Nanobody substitutions at a helical site on a bacterial ABM domain-containing protein

A helix-borne threonine lies at the centre of the site where a nanobody is modelled against its target, a bacterial ABM domain-containing protein. All structures and effects on binding described here are computed, and none is measured.

The target sequence is: MIDLDRLPKEGPITLIATFTARPGQAEQVATLLAGLAENVRRESGNLAFDCYRRHDDEHAFVVYEIYQDRAAFAEHVGAEYGATFNAALNELIVEPHSMLTFLGPLAAPDIEAVQ

The starting nanobody is: EVQLVESGGGLVQPGGSLTLSCAASGSTSSIAVMAWYRQAPGKKRELVAGISRRGFAPYMDSVKGRFTISRDNAKNSVYLQMNSLRAEDTAVYYCAAHVPVDGTPGFFRSYWGQGTLVTVSS

Here is the predicted structure of the unmutated complex.
């Protein structure tokens, strides 16, 4: 479902990933996600990989992710540890796969960017 | 397009060992991940261990240190060495092959074996 050519050609790729564990599967999903996070955070192009459960639903997971650029995200998507995670995850969640929402920065002409 | 044949299940005493084997045939070059799942009576199917083509292998917490998954890409086979077996390891074990769907990163088509029963009897 991801067309890499439609992502921004310049600048960071920012997204959230959401998925909902099936009943009885929340702890296995959390364990898989923890293992994935260790690997993703070692990618030179990963700038953030912050994992959460929703406060109101322990089965609902949210991951906030930032990659340096489109090439860094492409490497992330191609990683073998990601394949093992996604193949197993898809068997444990109610969605057909993790649901990705790509984000753009909110900026106005009068707002000075802080480096 | 992928067929899986499992073997190696059986009856074993607690503390014993078994090796499960699974051979894939068909469109095997497309298999990114092979895995073992298990399902005990009245329980949901759970991932035991998975393995990528390069050997990255996540395990469920309760089997870490006791079970080892391995993959022979030349034989299109996956193995599960199970040591220090416990009564709670009793289940039907299923081999799975996960094939990426073209143009859809993170989406997999899954193929399943028929299952092999492992009984750990005290």
């Amino acid at each position: 479902m991801i067309d890499l050519d439609r992502l921004p050609k310049e600048g960071p790729i920012t997204l959230i990933a959401t998925f909902t564990a099936r009943p009885g599967q929340a702890e296995q999903v959390a364990t898989l996600l923890a293992g994935l996070a260790e690997n993703v955070r070692r990618e030179s192009g990963n700038l953030a990989f912050d994992c959460y459960r929703r406060h109101d639903d322990e089965h609902a997971f949210v991951v906030y992710e930032i990659y340096q650029d489109r090439a860094a995200f492409a490497e992330h998507v191609g990683a073998e540890y990601g394949a093992t995670f996604n193949a197993a995850l898809n068997e444990l969640i109610v969605e057909p796969h993790s649901m990705l929402t790509f984000l753009g920065p909110l900026a106005a002409p009068d707002i000075e960017a802080v480096q | 397009e992928v067929q899986l044949v499992e073997s190696g299940g059986g009856l074993v005493q607690p503390g014993g060992s078994l090796t499960l084997s699974c051979a894939a045939s068909g469109s095997t070059s497309s298999i990114a991940v092979m895995a073992w799942y298990r399902q005990a009576p009245g329980k949901k199917r759970e991932l035991v261990a998975g393995i990528s083509r390069r050997g990255f292998a996540p395990y469920m917490d309760s089997v870490k240190g006791r079970f080892t998954i391995s993959r022979d890409n030349a034989k299109n086979s996956v193995y599960l060495q199970m040591n220090s077996l416990r009564a709670e390891d009793t289940a039907v074990y299923y081999c799975a092959a996960h094939v990426p769907v073209d143009g859809t990163p993170g989406f997999f088509r899954s193929y399943w074996g028929q299952g092999t029963l492992v009984t750990v009897s005290s």

Residues are numbered sequentially along each chain, without an antibody numbering scheme. Every substitution is in the binder, and each mutant is compared with the template, the best design up to that point.

F108→T changes a CDR3 phenylalanine that rests on target residues A83, N86 and A87. The mutant is predicted to bind far worse and cannot be placed reliably on the target. The small alanines probably leave a flat stretch of helix that a ring covers and threonine cannot.

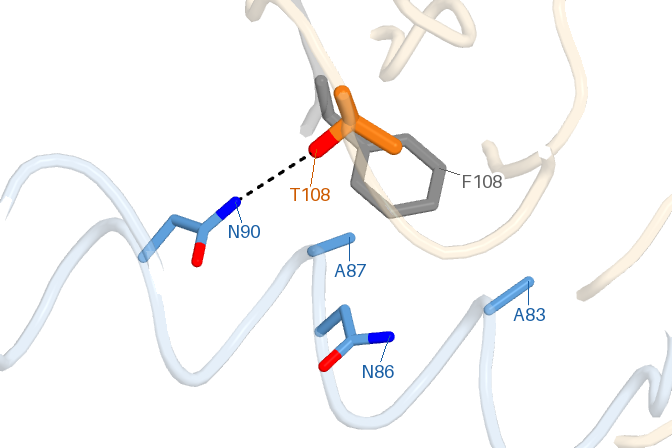
F108→T beside target A83, N86, A87 and N90, with the old side chain gray, the new one orange and target residues blue. Here and below, any dashes link polar atoms that lie close in one sampled model; the text goes by what most predictions agree on, which may be fewer bonds.

F56→I replaces a CDR2 ring lying against target N39, Y81 and T84. The substitution is predicted to be deleterious, and the binding geometry becomes uncertain. Isoleucine is also nonpolar, which suggests that hydrophobicity alone is insufficient here.

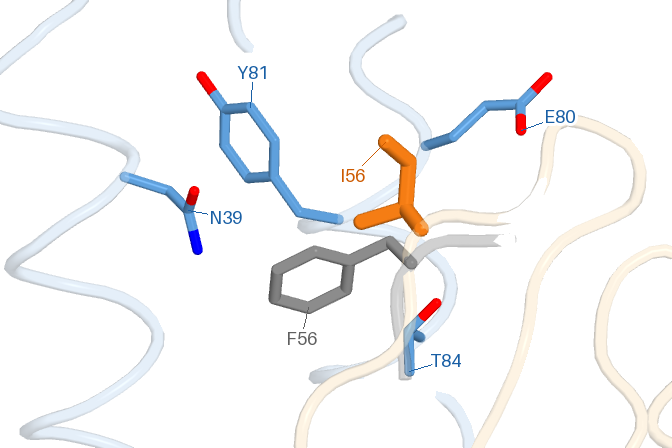
F56→I with target N39, E80, Y81 and T84.

F56→S puts a small hydroxyl side chain in place of the same ring. This mutant is expected to be a weaker binder. Serine touches target E80 and Y81 and makes a backbone hydrogen bond to T84, but does not reach N39. The bond apparently cannot compensate for the missing aromatic surface.

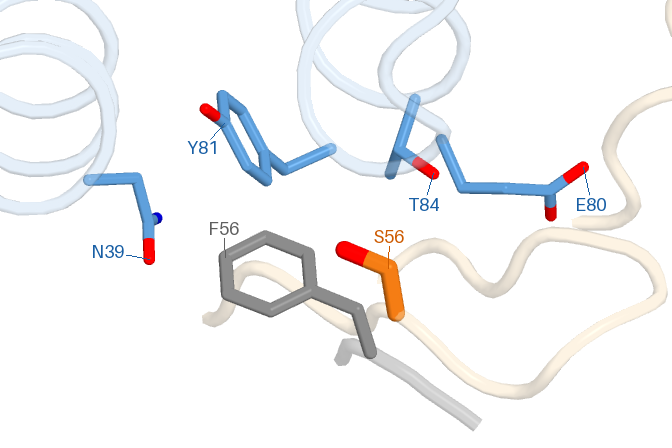
F56→S with target N39, E80, Y81 and T84.

R54→G and F107→H are introduced together. The CDR2 arginine lies against target E80 and forms a backbone hydrogen bond with it, while the CDR3 phenylalanine meets target H97. The modelled interface improves greatly, and this mutant becomes the template. Glycine keeps the backbone bond and histidine keeps the H97 contact, so no new interaction explains the gain. Glycine may ease the CDR2 turn, or histidine may better suit a polar neighbour, but neither substitution can be credited alone.

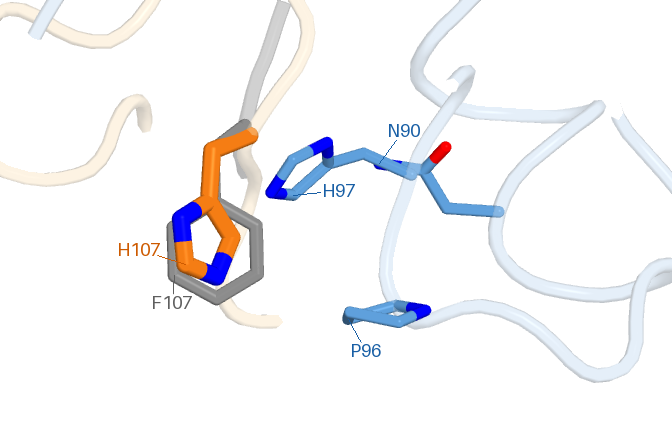
F107→H with target N90, P96 and H97.

R53→N and F56→Q alter a CDR2 arginine that grazes target E80 and the ring that meets target N39, Y81 and T84. The pair is predicted to be deleterious. Binder N53 remains marginal and Q56 retains only target Y81, although framework L47 and M60 gain contacts with target L32 and Q28, respectively. Loss of the ring is a plausible cause, given the single substitutions at position 56, though N53 may contribute.

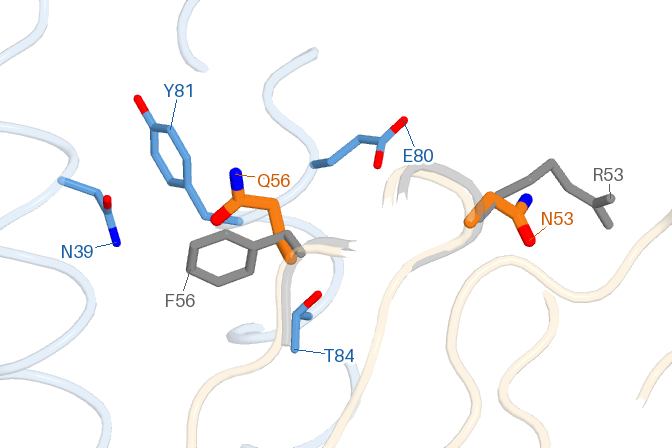
F56→Q and R53→N with target N39, E80, Y81 and T84.

I51→Q affects a CDR2 residue that only brushes target T84. The mutant is expected to be a much weaker binder. Glutamine touches T84 just as lightly, so the contacts offer no explanation. This isoleucine usually faces the nanobody core, where a polar amide could unsettle the loop.

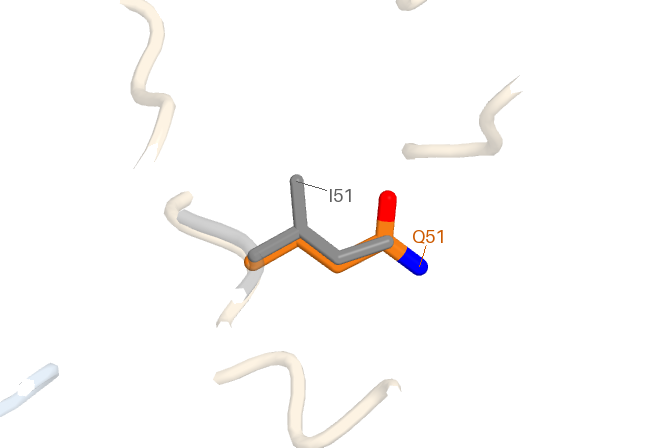
I51→Q, with no target residue close enough to be drawn.

G103→F adds a ring at a CDR3 glycine that scarcely reaches target M1. The modelled interface deteriorates. Phenylalanine meets target I2, L4 and V77, and its loop neighbours gain contacts too. However, framework R45 and L47 lose their backbone hydrogen bonds to target Q25 and Q28, and binder V33 leaves target A87. Accommodating the ring seems to shift the binder at the expense of more distant interactions.

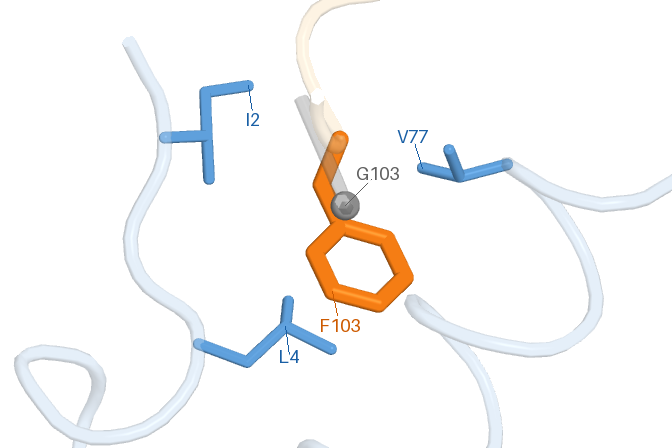
G103→F with target I2, L4 and V77, the old binder overlaid on the new pose.

T104→E and S110→M change two CDR3 residues, a threonine in faint contact with target M1 and a serine hydrogen-bonded to target E91. The mutant is predicted to bind far worse. Binder E104 settles against target M1, whereas M110 finds no lasting partner. The backbone bonds to target Q25 and Q28 disappear, binder F56 loses target N39, and binder K44 approaches the like charge of target R22. Removing the hydroxyl that pairs with E91 may be costly, but the effects of the two substitutions cannot be separated.

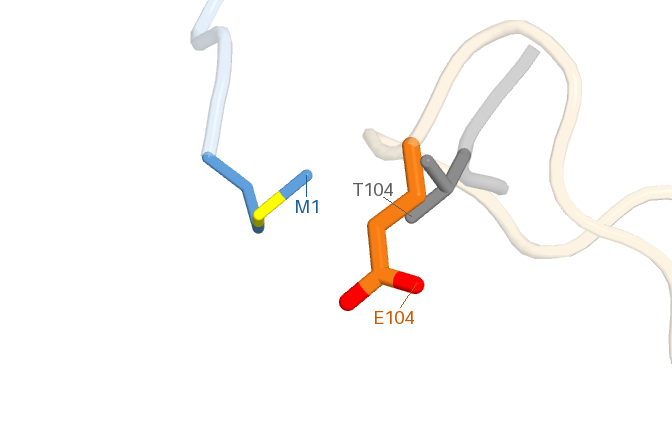
T104→E beside target M1.

G106→L enlarges a CDR3 glycine that makes a backbone hydrogen bond to target N90. The substitution is predicted to be beneficial and is carried into the template. Leucine preserves that bond and nestles against target I2, H97 and L100. Binder P105 and F108 gain backbone bonds to target N86 and N90, respectively, while binder R45 loses its bond to target Q25 and binder L47 leaves target A88. The leucine probably fills a largely nonpolar space and steadies CDR3 along the helix.

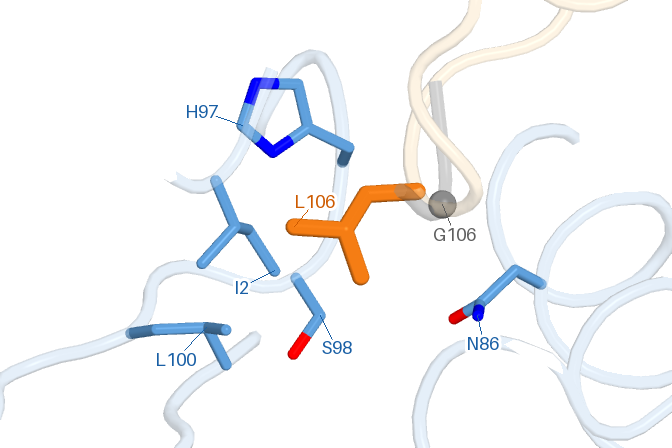
G106→L with target I2, N86, H97, S98 and L100.

V33→M lengthens a CDR1 side chain seated on target A83, T84 and A87. A much weaker binder is expected, and no dependable pose emerges. Valine probably fits a tight gap against the helix that leaves too little room for methionine.

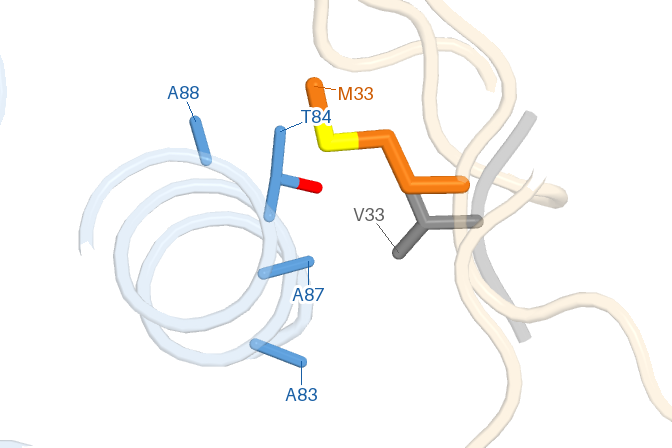
V33→M with target A83, T84, A87 and A88.

F56→L exchanges the CDR2 ring, which in this template touches target N39, E80, Y81 and T84. The modelled interface deteriorates sharply. Leucine retains only E80 and Y81, and binder F108 loses its backbone bond to target N90, although the framework gains contacts with target Q25, Q28 and A88. As with isoleucine, an aliphatic chain seems a poor replacement for a flat ring beside the target tyrosine.

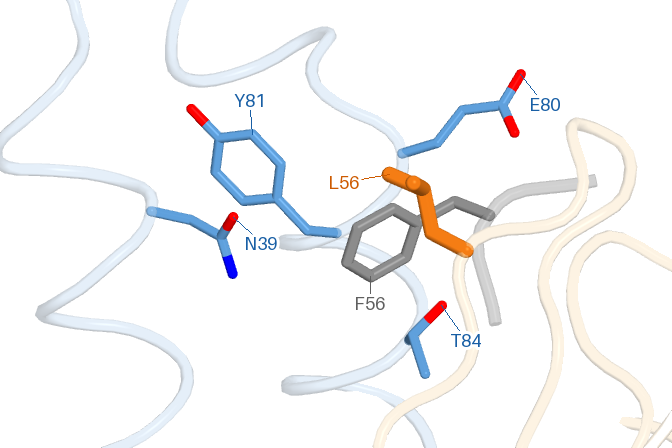
F56→L with target N39, E80, Y81 and T84.

G54→S and H98→E alter the CDR2 glycine whose backbone bonds to target E80 and a CDR3 histidine resting on target A87. Together they are predicted to be strongly deleterious. The pose is too uncertain for new contacts to be assigned. Glutamate may be repelled by nearby target E91, and serine may strain a turn suited to glycine, but neither effect is isolated.

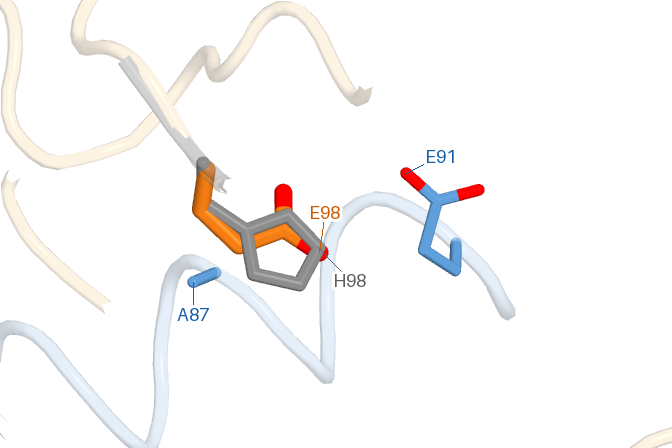
H98→E with target A87 and E91, the mutant overlaid on the template's pose.

T104→S removes a methyl group from the CDR3 residue that skims target M1. The mutant is predicted to bind better and becomes the template. Serine touches M1 just as faintly, and binder F108 loses its backbone bond to target N90, so the contacts do not account for the gain. An unbranched side chain may let the loop adopt a more relaxed shape.

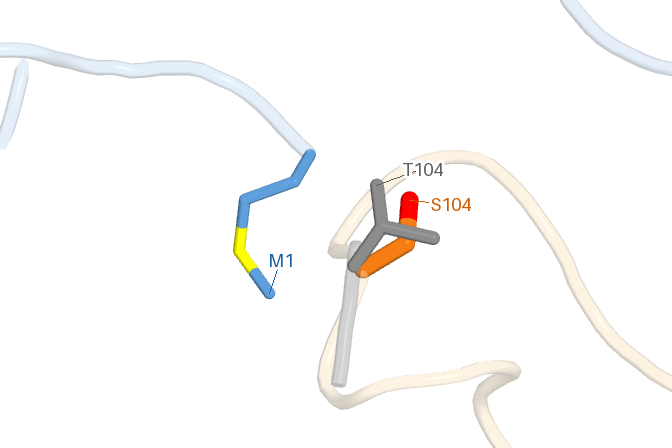
T104→S beside target M1.

D102→P replaces a CDR3 aspartate that lies just within reach of target M1. The result is expected to be a weaker binder. Proline makes no persistent target contact, binder P105 loses its backbone bond to target N86, and a salt bridge between binder R45 and target E91 disappears. Proline's restricted backbone may distort the loop.

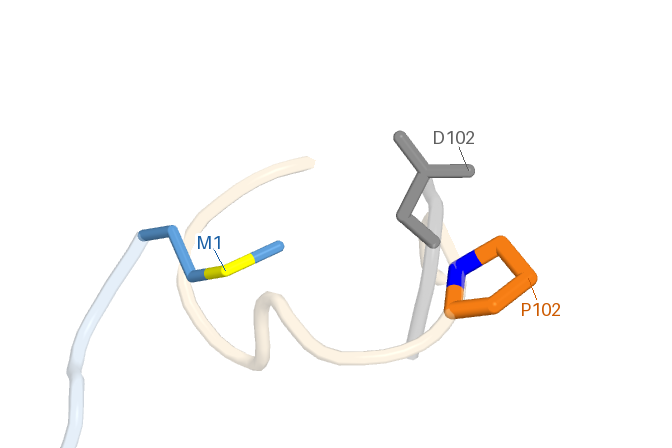
D102→P beside target M1.

F56→Y and H107→N modify the CDR2 ring, now against target Y81 and T84, and the CDR3 histidine against target H97. The combination is predicted to be neutral, and the template is retained. Tyrosine keeps the ring's contacts and adds a hydrogen bond to target N39, while asparagine still meets H97. Binder M60 gains target Q28, T31 and L32, but the salt bridge to target E91 is lost. The outcome fits a preference for an aromatic residue at position 56, although the substitutions could be offsetting each other.

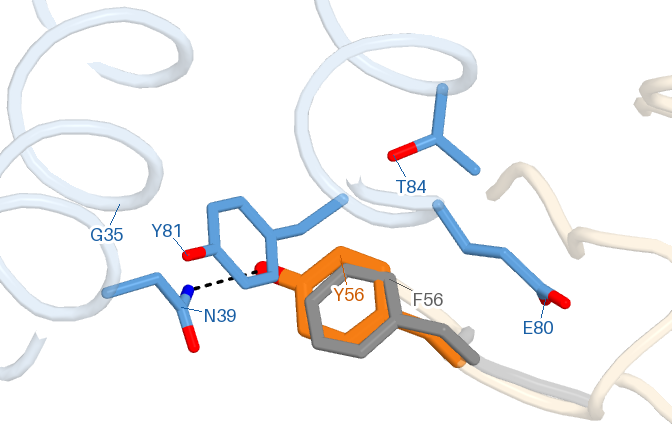
F56→Y with target G35, N39, E80, Y81 and T84.

A32→D places a charge at a CDR1 position with no stable target contact. The modelled interface is essentially unchanged, and the substitution is not kept. Aspartate only grazes target A83, so its charge probably stays in solvent.

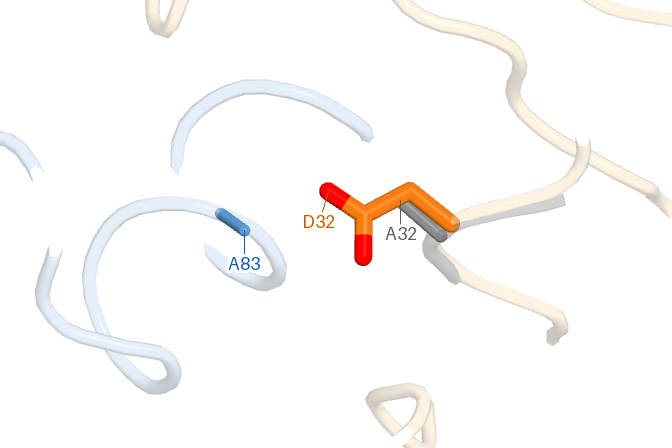
A32→D beside target A83.

The best design overall carries R54→G, T104→S, G106→L and F107→H. Its complex is modelled with confidence, and it is predicted to bind far better than the starting nanobody.

Its sequence is: EVQLVESGGGLVQPGGSLTLSCAASGSTSSIAVMAWYRQAPGKKRELVAGISRGGFAPYMDSVKGRFTISRDNAKNSVYLQMNSLRAEDTAVYYCAAHVPVDGSPLHFRSYWGQGTLVTVSS

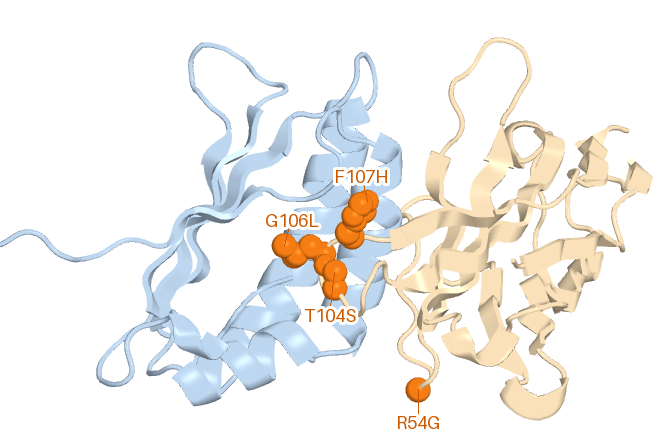
The whole final complex, with the target pale blue, the binder pale orange and side chains that differ from the start as orange spheres.

The predictions favor a binder that closely covers the target's helical surface from E80 to E91. In the binder, this means a compact valine at 33, a phenylalanine at 108 over target A83 and A87, and an aromatic ring at 56 against target Y81 and T84. Leucine at binder position 106 extends the nonpolar interface to target I2 and L100 while keeping the backbone bond to N90. The target's glutamates take polar partners, with binder S52 and the G54 backbone serving E80, and binder S110 and R45 serving E91. Serine is favored at binder position 104, and glycine at 54 with histidine at 107 is favored as a pair.

Within the binder, the predictions argue against removing the ring at 56 or 108, adding bulk at 33 or 103, and placing glutamine at 51 or proline at 102. Glutamate at 98 and loss of the hydroxyl at 110 are also suspect, though each appears only in a double mutant. Added nonpolar surface seems most useful where it fills available space without displacing the binder from the central helix.